Designing a minibinder for a GST N-terminal domain-containing protein

The starting design is an 84-residue minibinder that lays two helices against a GST N-terminal domain-containing protein from a BD1-7 clade bacterium. All structures and binding outcomes described here come from computation, not from experiment.

Target sequence, possibly one domain of the protein: MTAIRWFLAIVLKTLNFLTLPKPVQRTEEEKKAISAALANHSLYHLPGCPFCLKVRRQTHRLQLPIEERDIKANQVFLDELVQGGGRRMVPCLRIDEPNGETRWMYESGDIIAYLQQRFEPTS

Starting binder: NEEEEEEEEEFEELVYRVTAEAVQLVLAELRRDGGNEPKGEEAFDFVAAVQDAVERVEEGEEPEDVKKEIESLFPHFLVRFRNA

This is the structural model for those sequences.
Amino acid sequence: MTAIRWFLAIVLKTLNFLTLPKPVQRTEEEKKAISAALANHSLYHLPGCPFCLKVRRQTHRLQLPIEERDIKANQVFLDELVQGGGRRMVPCLRIDEPNGETRWMYESGDIIAYLQQRFEPTS
Amino acid sequence: NEEEEEEEEEFEELVYRVTAEAVQLVLAELRRDGGNEPKGEEAFDFVAAVQDAVERVEEGEEPEDVKKEIESLFPHFLVRFRNA
Repeated sequence: MTAIRWFLAIVLKTLNFLTLPKPVQRTEEEKKAISAALANHSLYHLPGCPFCLKVRRQTHRLQLPIEERDIKANQVFLDELVQGGGRRMVPCLRIDEPNGETRWMYESGDIIAYLQQRFEPTS
Repeated sequence: NEEEEEEEEEFEELVYRVTAEAVQLVLAELRRDGGNEPKGEEAFDFVAAVQDAVERVEEGEEPEDVKKEIESLFPHFLVRFRNA
């Protein structure tokens, strides 16, 4: 099984590169507003995780500058995820609300739906 | 256990074949078009699901159960999956 997982990881990275969706068009004013709106968002991930890649493909397409926190690269990020979010699972979107509360959104599908609902260009 | 080893080997062969076919589809489309394409995104999602399936089988799920789930989610790849 180890060889097959290594093979699939390579294929997935290659397909991700070859099939990366084309970014939407945004004006500089839109980019500034989006950057400000996302300043309180963080994406906890592992770079090779398929579900994390699904989210990152959408943040790429939507041109969303979300801070990415690699939980393998920095133990502080893993500790934040487990202690704050309660689960050692990625992807997870963290949102620090103005009222001082923190939202922890697990599940790649929910994260993608949230980002699309909020940031998809209307026309 | 020879029966479990044979079943794993058959599942692994299937995984290599369907993954290679998904890659071939992407490469053929890139040669023709060179841009964004719906099949490329579905191929990525398919291979991601196959990787998840391999992990689930390693953790003890039955290969036949995970195969059926993938078939229901990715009908475009259904013919290749069934013929493997």

The binder's first helix sets Glu12, Val15, Tyr16, Thr19, Val26 and Leu30 along a largely hydrophobic stretch of the target, from Met1 to Thr19. On the binder's second helix, Val47, Val50, Gln51 and Val54 meet the same stretch, Phe44 reaches across to the target helix bearing Leu53, and Glu55 and Glu58 form salt bridges with target Arg5. Each round makes one or more swaps in the incumbent, the best design so far, and is judged against it.

Round 1 tries V15I/V26M, which is strongly disfavored by the calculation. In the binder's first helix, Val15 rests on target Ile4 and Leu8, and Val26 on target Leu15 and Thr19. The variant has no reliable pose, so its contacts cannot be read. Both swaps add bulk, and crowding is a possible cause, though neither can be blamed individually.

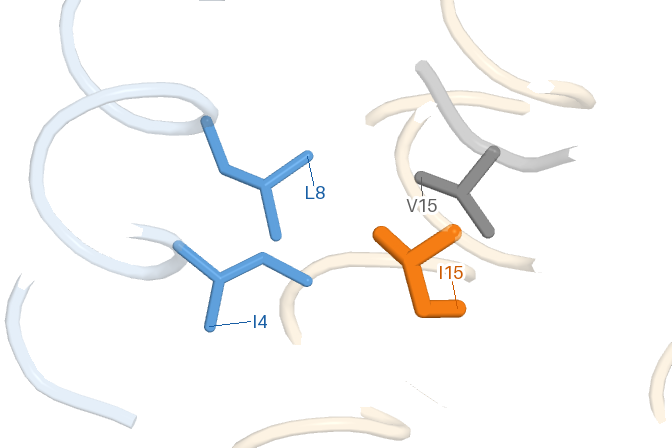
Binder swap V15I beside target Ile4 and Leu8, with the old side chain gray, the new one orange and target residues blue. Dashes in these pictures mark polar contacts in a single prediction; the text goes by what most predictions agree on, which may be fewer bonds.

Round 2, Y16R/T19F, gives a much poorer predicted binder. Binder Tyr16 lies against target Ile4 and Phe7, while binder Thr19 fits among target Phe7, Leu8 and Val11. The model cannot place the variant with confidence. A charge beside this greasy surface, or a large ring where a small side chain fits, could be responsible.

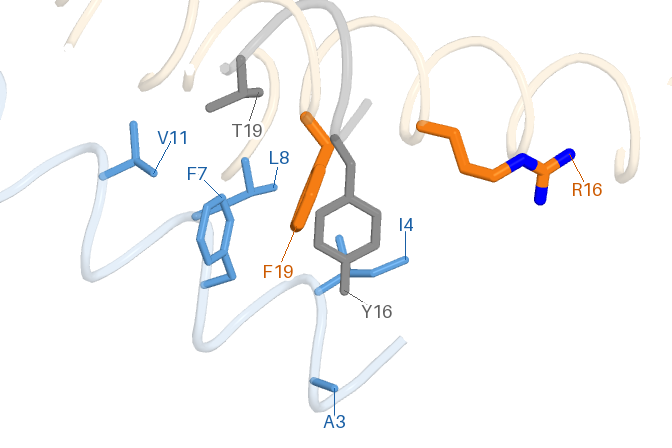
Y16R/T19F near target Ile4, Phe7, Leu8 and Val11.

In round 3, A48Y is computed to be highly unfavorable. Ala48, on the binder's second helix, only grazes target Leu12 and Pro50, and with tyrosine there no dependable pose emerges. A light contact need not mean spare room: the gap probably takes a methyl group but not an aromatic ring.

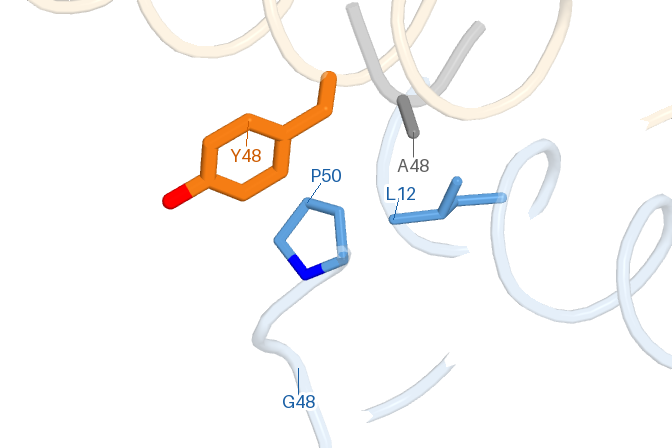
A48Y with target Leu12, Gly48 and Pro50.

With E12M/Y16I in round 4, the design is about as likely to bind, by the model, and the incumbent stays. Both new side chains still touch target Ile4, but binder position 12 loses target Met1 and position 16 loses target Phe7. Binder Val50 and Val54 also slip off target Leu8 and Ile4, respectively. These losses carry little net cost, which suggests that this end of the first helix accepts other hydrophobic side chains.

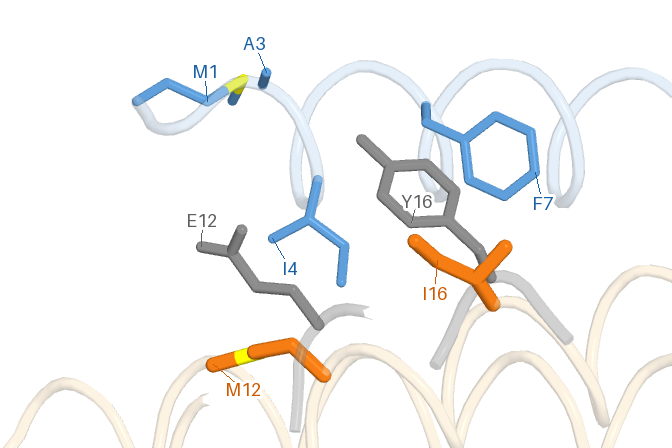
E12M/Y16I near target Met1, Ile4 and Phe7.

Round 5 brings Y16F/F44W, and the design is far less likely to bind, by the model. Binder Phe44 sits between two target helices, touching Leu12, Leu15 and Asn16 on one and Leu53, Lys54 and Arg57 on the other. The variant yields no trustworthy pose. Since binder position 16 has already lost its hydroxyl in a tolerated pair, the bulkier tryptophan is the likelier cause, although it is not tested alone.

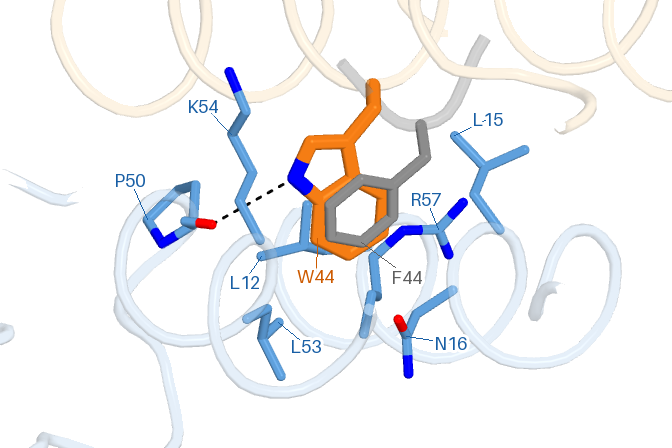
F44W among target Leu12, Leu15, Asn16, Leu53, Lys54 and Arg57.

Q51K, in round 6, is disfavored by the calculation. On the binder's second helix, Gln51 contacts target Leu8 and Pro50. Lysine keeps Leu8 and reaches Ala9 but gives up Pro50, while binder Asp45 comes against target Lys54. A positive charge plausibly fits poorly among these nonpolar neighbors, on a face of the target already rich in arginine and lysine.

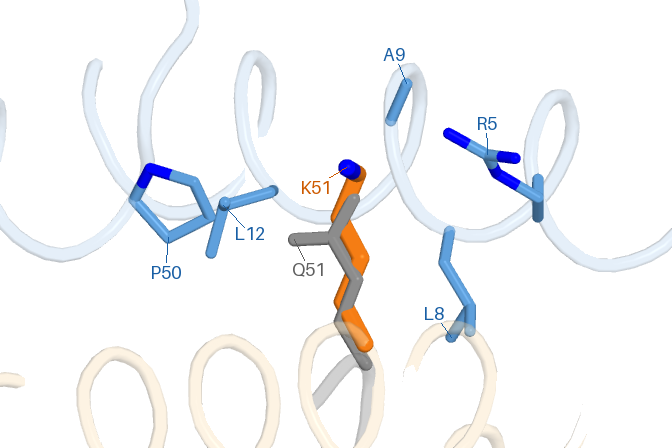
Q51K with target Leu8, Ala9 and Pro50.

Round 7 tests V23T/L27Y and produces a poorer predicted binder. In the binder's first helix, threonine brushes target Val11 and Leu15 just as Val23 does, while tyrosine loses the faint contact of Leu27 with target Leu18. Both swaps bring a hydroxyl toward a hydrophobic surface without adding packing, which may explain the decline.

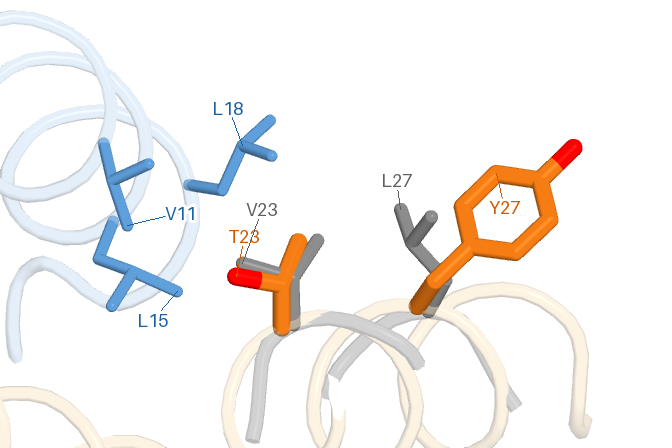
V23T/L27Y near target Val11, Leu15 and Leu18.

The round 8 swap, E55P, is computed to be unfavorable. Binder Glu55 both packs against target Arg5 and pairs with its charge, whereas proline hardly reaches it. Binder Phe44 also loses target Leu15, though binder Glu41 gains a salt bridge to target Arg57. The cost could come from the missing charge pair or from proline disturbing the second helix, since it lacks a backbone amide hydrogen.

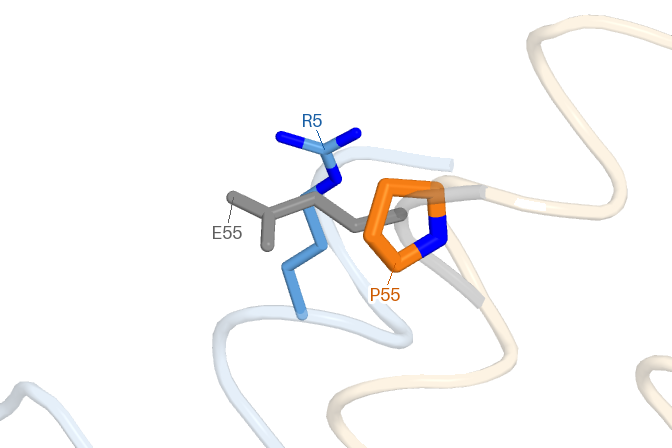
E55P beside target Arg5.

In round 9, V26L leaves the design less likely to bind, by the model. Leucine touches the same target residues as valine, Leu15 and Thr19, but one turn along the helix binder Leu30 loses target Leu18. New contacts, a salt bridge from binder Asp45 to target Lys54 and packing of binder Ala48 on target Pro50, do not make up the difference. The longer side chain may prop this end of the helix away from the target, which would also fit round 1.

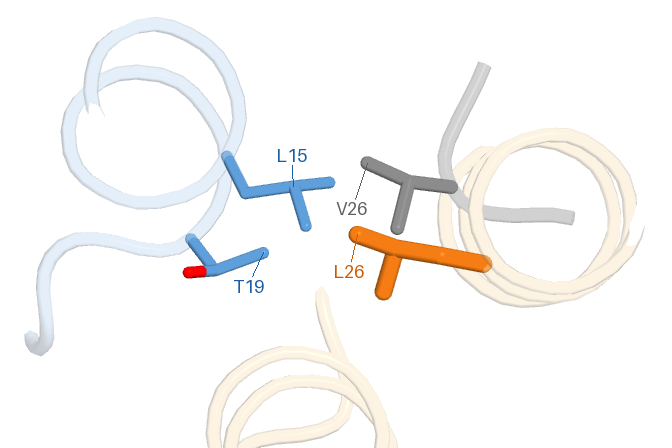
V26L with target Leu15 and Thr19.

Round 10 pairs F44H/E58D, and the result is a far poorer predicted binder with no settled pose. Histidine puts a smaller, more polar ring into the groove that binder Phe44 fills. Aspartate keeps the charge of binder Glu58, which contacts target Met1 and Arg5, but shortens its reach. Either change could contribute.

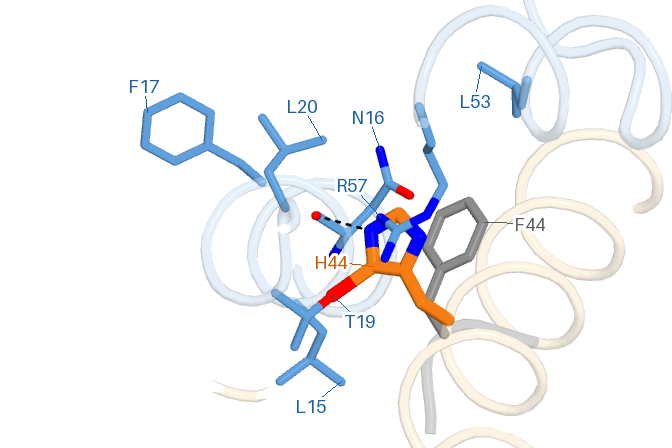
F44H near target Leu15, Asn16, Leu53 and Arg57.

For round 11, N36R/E58M is computed to be very unfavorable. Asn36 lies in a binder loop and has no lasting contact with the target, while methionine at binder position 58 cannot form the salt bridge to target Arg5. With the variant's placement uncertain, the contacts do not show which swap matters or why.

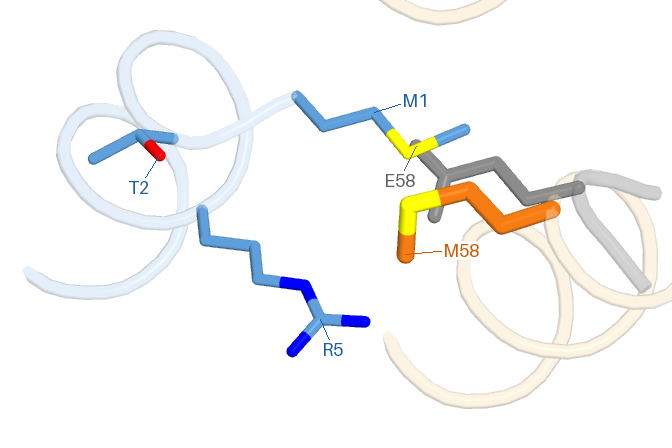
E58M beside target Met1, Thr2 and Arg5.

Round 12, E12V/L30D, is disfavored by the calculation. Valine at binder position 12 keeps target Ile4 and drops Met1, as methionine does in round 4. Aspartate at binder position 30 abandons target Leu18. Binder Glu41 gains a salt bridge to target Arg57 and binder Ala48 settles on target Pro50, yet the design still falls behind. Replacing a leucine-to-leucine contact with a charge seems the more probable cost.

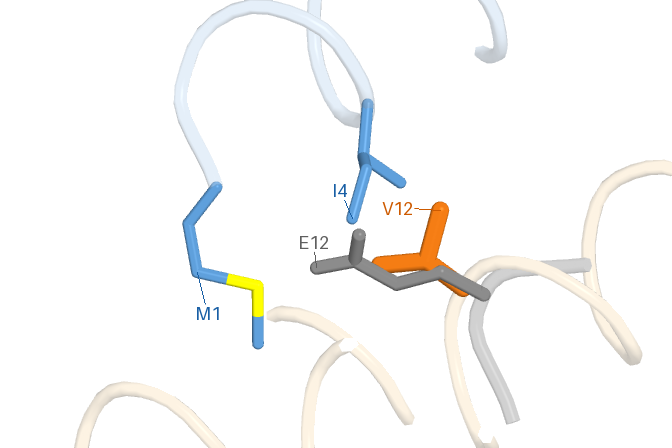
E12V with target Met1 and Ile4.

V47N in round 13 makes the design much less likely to bind, by the model. Binder Val47, on the second helix, nestles against target Val11, Leu12 and Leu15, and the variant cannot be positioned reliably. Asparagine is similar in size, so polarity is the probable problem: these side chains offer its amide no hydrogen-bond partners.

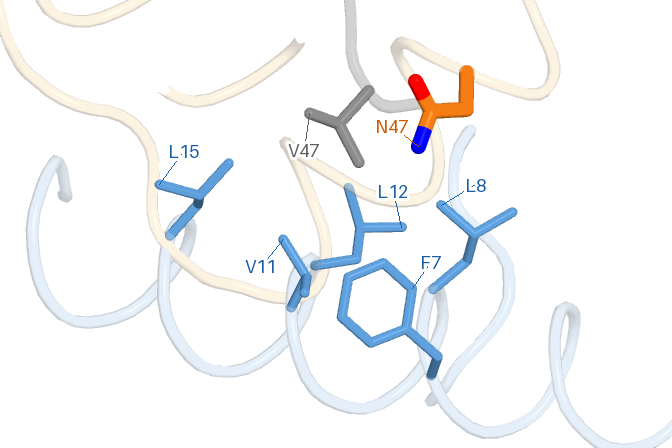
V47N laid onto the earlier design's pose, with target Val11, Leu12 and Leu15.

Round 14 combines A43E/F44H and is heavily disfavored by the calculation, again without a credible pose. Binder Ala43 lightly touches target Leu15, so glutamate would bring a charge to the hydrophobic surface, next to the histidine replacing binder Phe44. Every variant that alters Phe44 fares very badly, which points to its importance, although each also carries another swap.

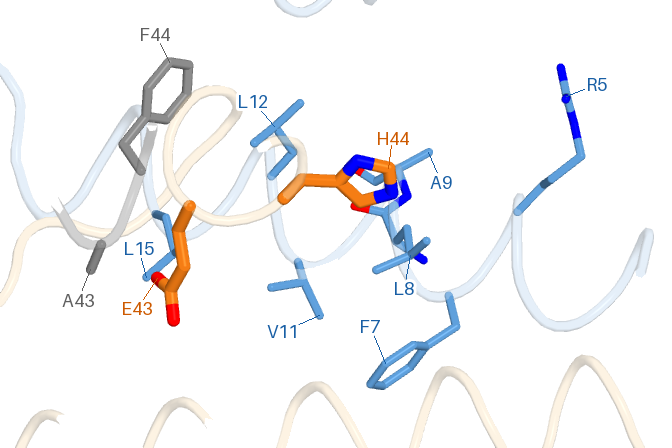
A43E/F44H laid onto the earlier design's pose, with target Val11, Leu12 and Leu15.

In round 15, V15A/V23M gives a better predicted binder and becomes the incumbent. Where binder Val23 only skims target Val11 and Leu15, methionine packs against both and adds Thr14. Alanine at binder position 15 retains only a light touch on target Ile4 and Leu8. Binder Val26, Val50 and Val54 lose target Thr19, Leu8 and Ile4, respectively. Filling the space at position 23 is an attractive explanation, but trimming position 15 may also help the helix settle, and the two are not separated.

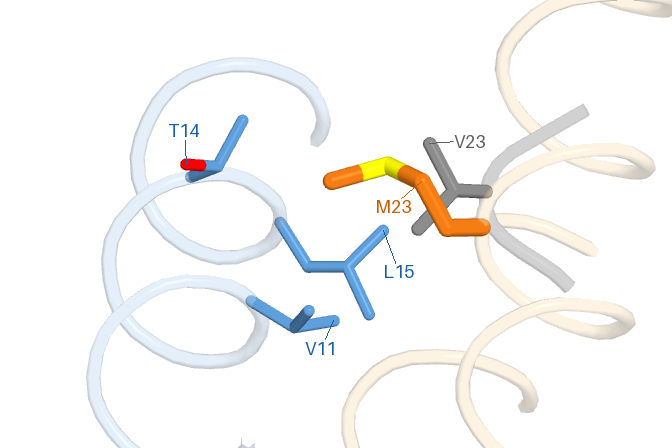
V23M with target Val11, Thr14 and Leu15.

Round 16 adds Q51M to that design, is computed to be favorable, and is carried forward. Methionine keeps glutamine's contacts with target Leu8 and Pro50 and extends to Ala9, while binder Val54 regains target Ile4. Compare lysine in round 6, which also reaches Ala9 but is charged and loses Pro50. The site appears to suit a long, flexible, nonpolar side chain.

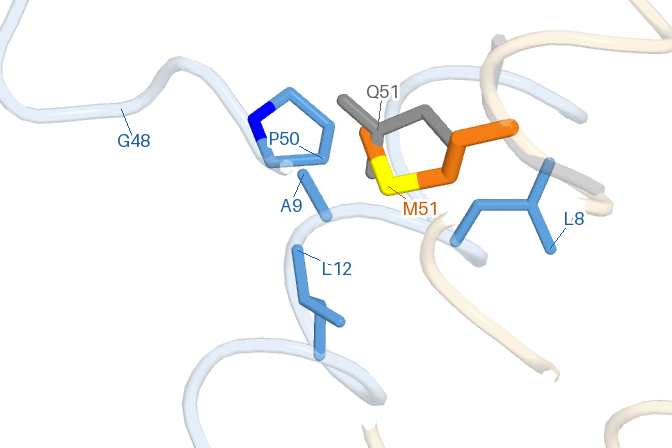
Q51M among target Leu8, Ala9, Leu12 and Pro50.

Round 17 applies G40N/E58Y to the new incumbent; the pair is favored by the calculation and is kept. On the binder's second helix, Asn40 packs against target Thr19, which glycine scarcely reaches. Tyr58 trades the salt bridge to target Arg5 for packing on Ile4 and Arg5, so that charge pair is dispensable here. Binder Glu37 now touches target Pro21 and hydrogen-bonds to the backbone of Lys22, and binder Glu41 pairs with target Arg57, while binder Val47 loses target Val11. Added contact at both ends of the helix may explain the gain, but neither swap can claim it alone.

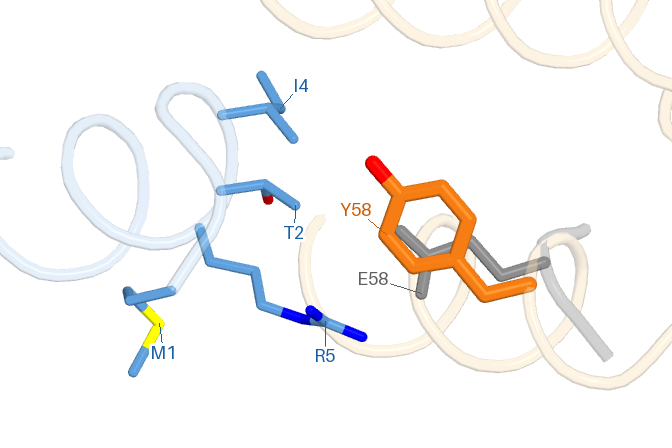
E58Y near target Ile4 and Arg5.

The best design overall is this one, carrying V15A/V23M/G40N/Q51M/E58Y. It is a far better predicted binder than the start, and its interface is modelled with confidence.

Final binder: NEEEEEEEEEFEELAYRVTAEAMQLVLAELRRDGGNEPKNEEAFDFVAAVMDAVERVYEGEEPEDVKKEIESLFPHFLVRFRNA

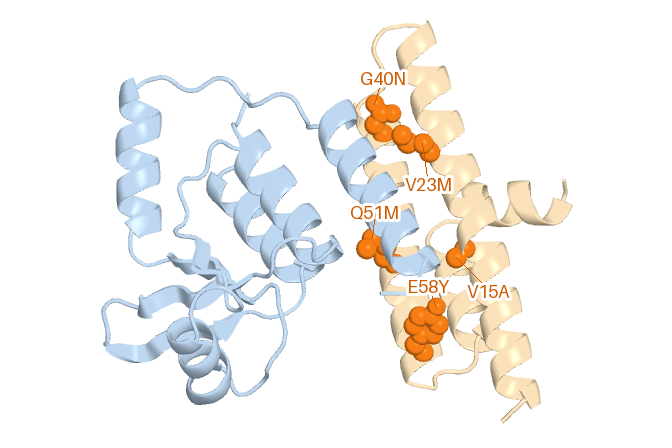
The whole final complex, with the target pale blue, the binder pale orange and side chains that differ from the start as orange spheres.

The predictions favor a binder that covers the target's hydrophobic helix, from Ile4 to Leu18, with well-fitted, mostly nonpolar side chains. On the binder's second helix, that means phenylalanine at 44 in the groove between the target helices, valine at 47, a small residue at 48 and methionine at 51. On its first helix, they favor alanine at 15 together with methionine at 23, while retaining Thr19, Val26 and Leu30; positions 12 and 16 allow some variation. At the edges, the preferred design has binder Glu55 and Glu41 paired with target Arg5 and Arg57, and Asn40 and Tyr58 adding packing.

The predictions argue against polar or charged groups at binder positions 47 and 51, extra bulk at 26 and 48, and proline at 55. Less certainly, because those swaps come in pairs, they also discourage replacing Phe44 or putting a charge at 30 or 43.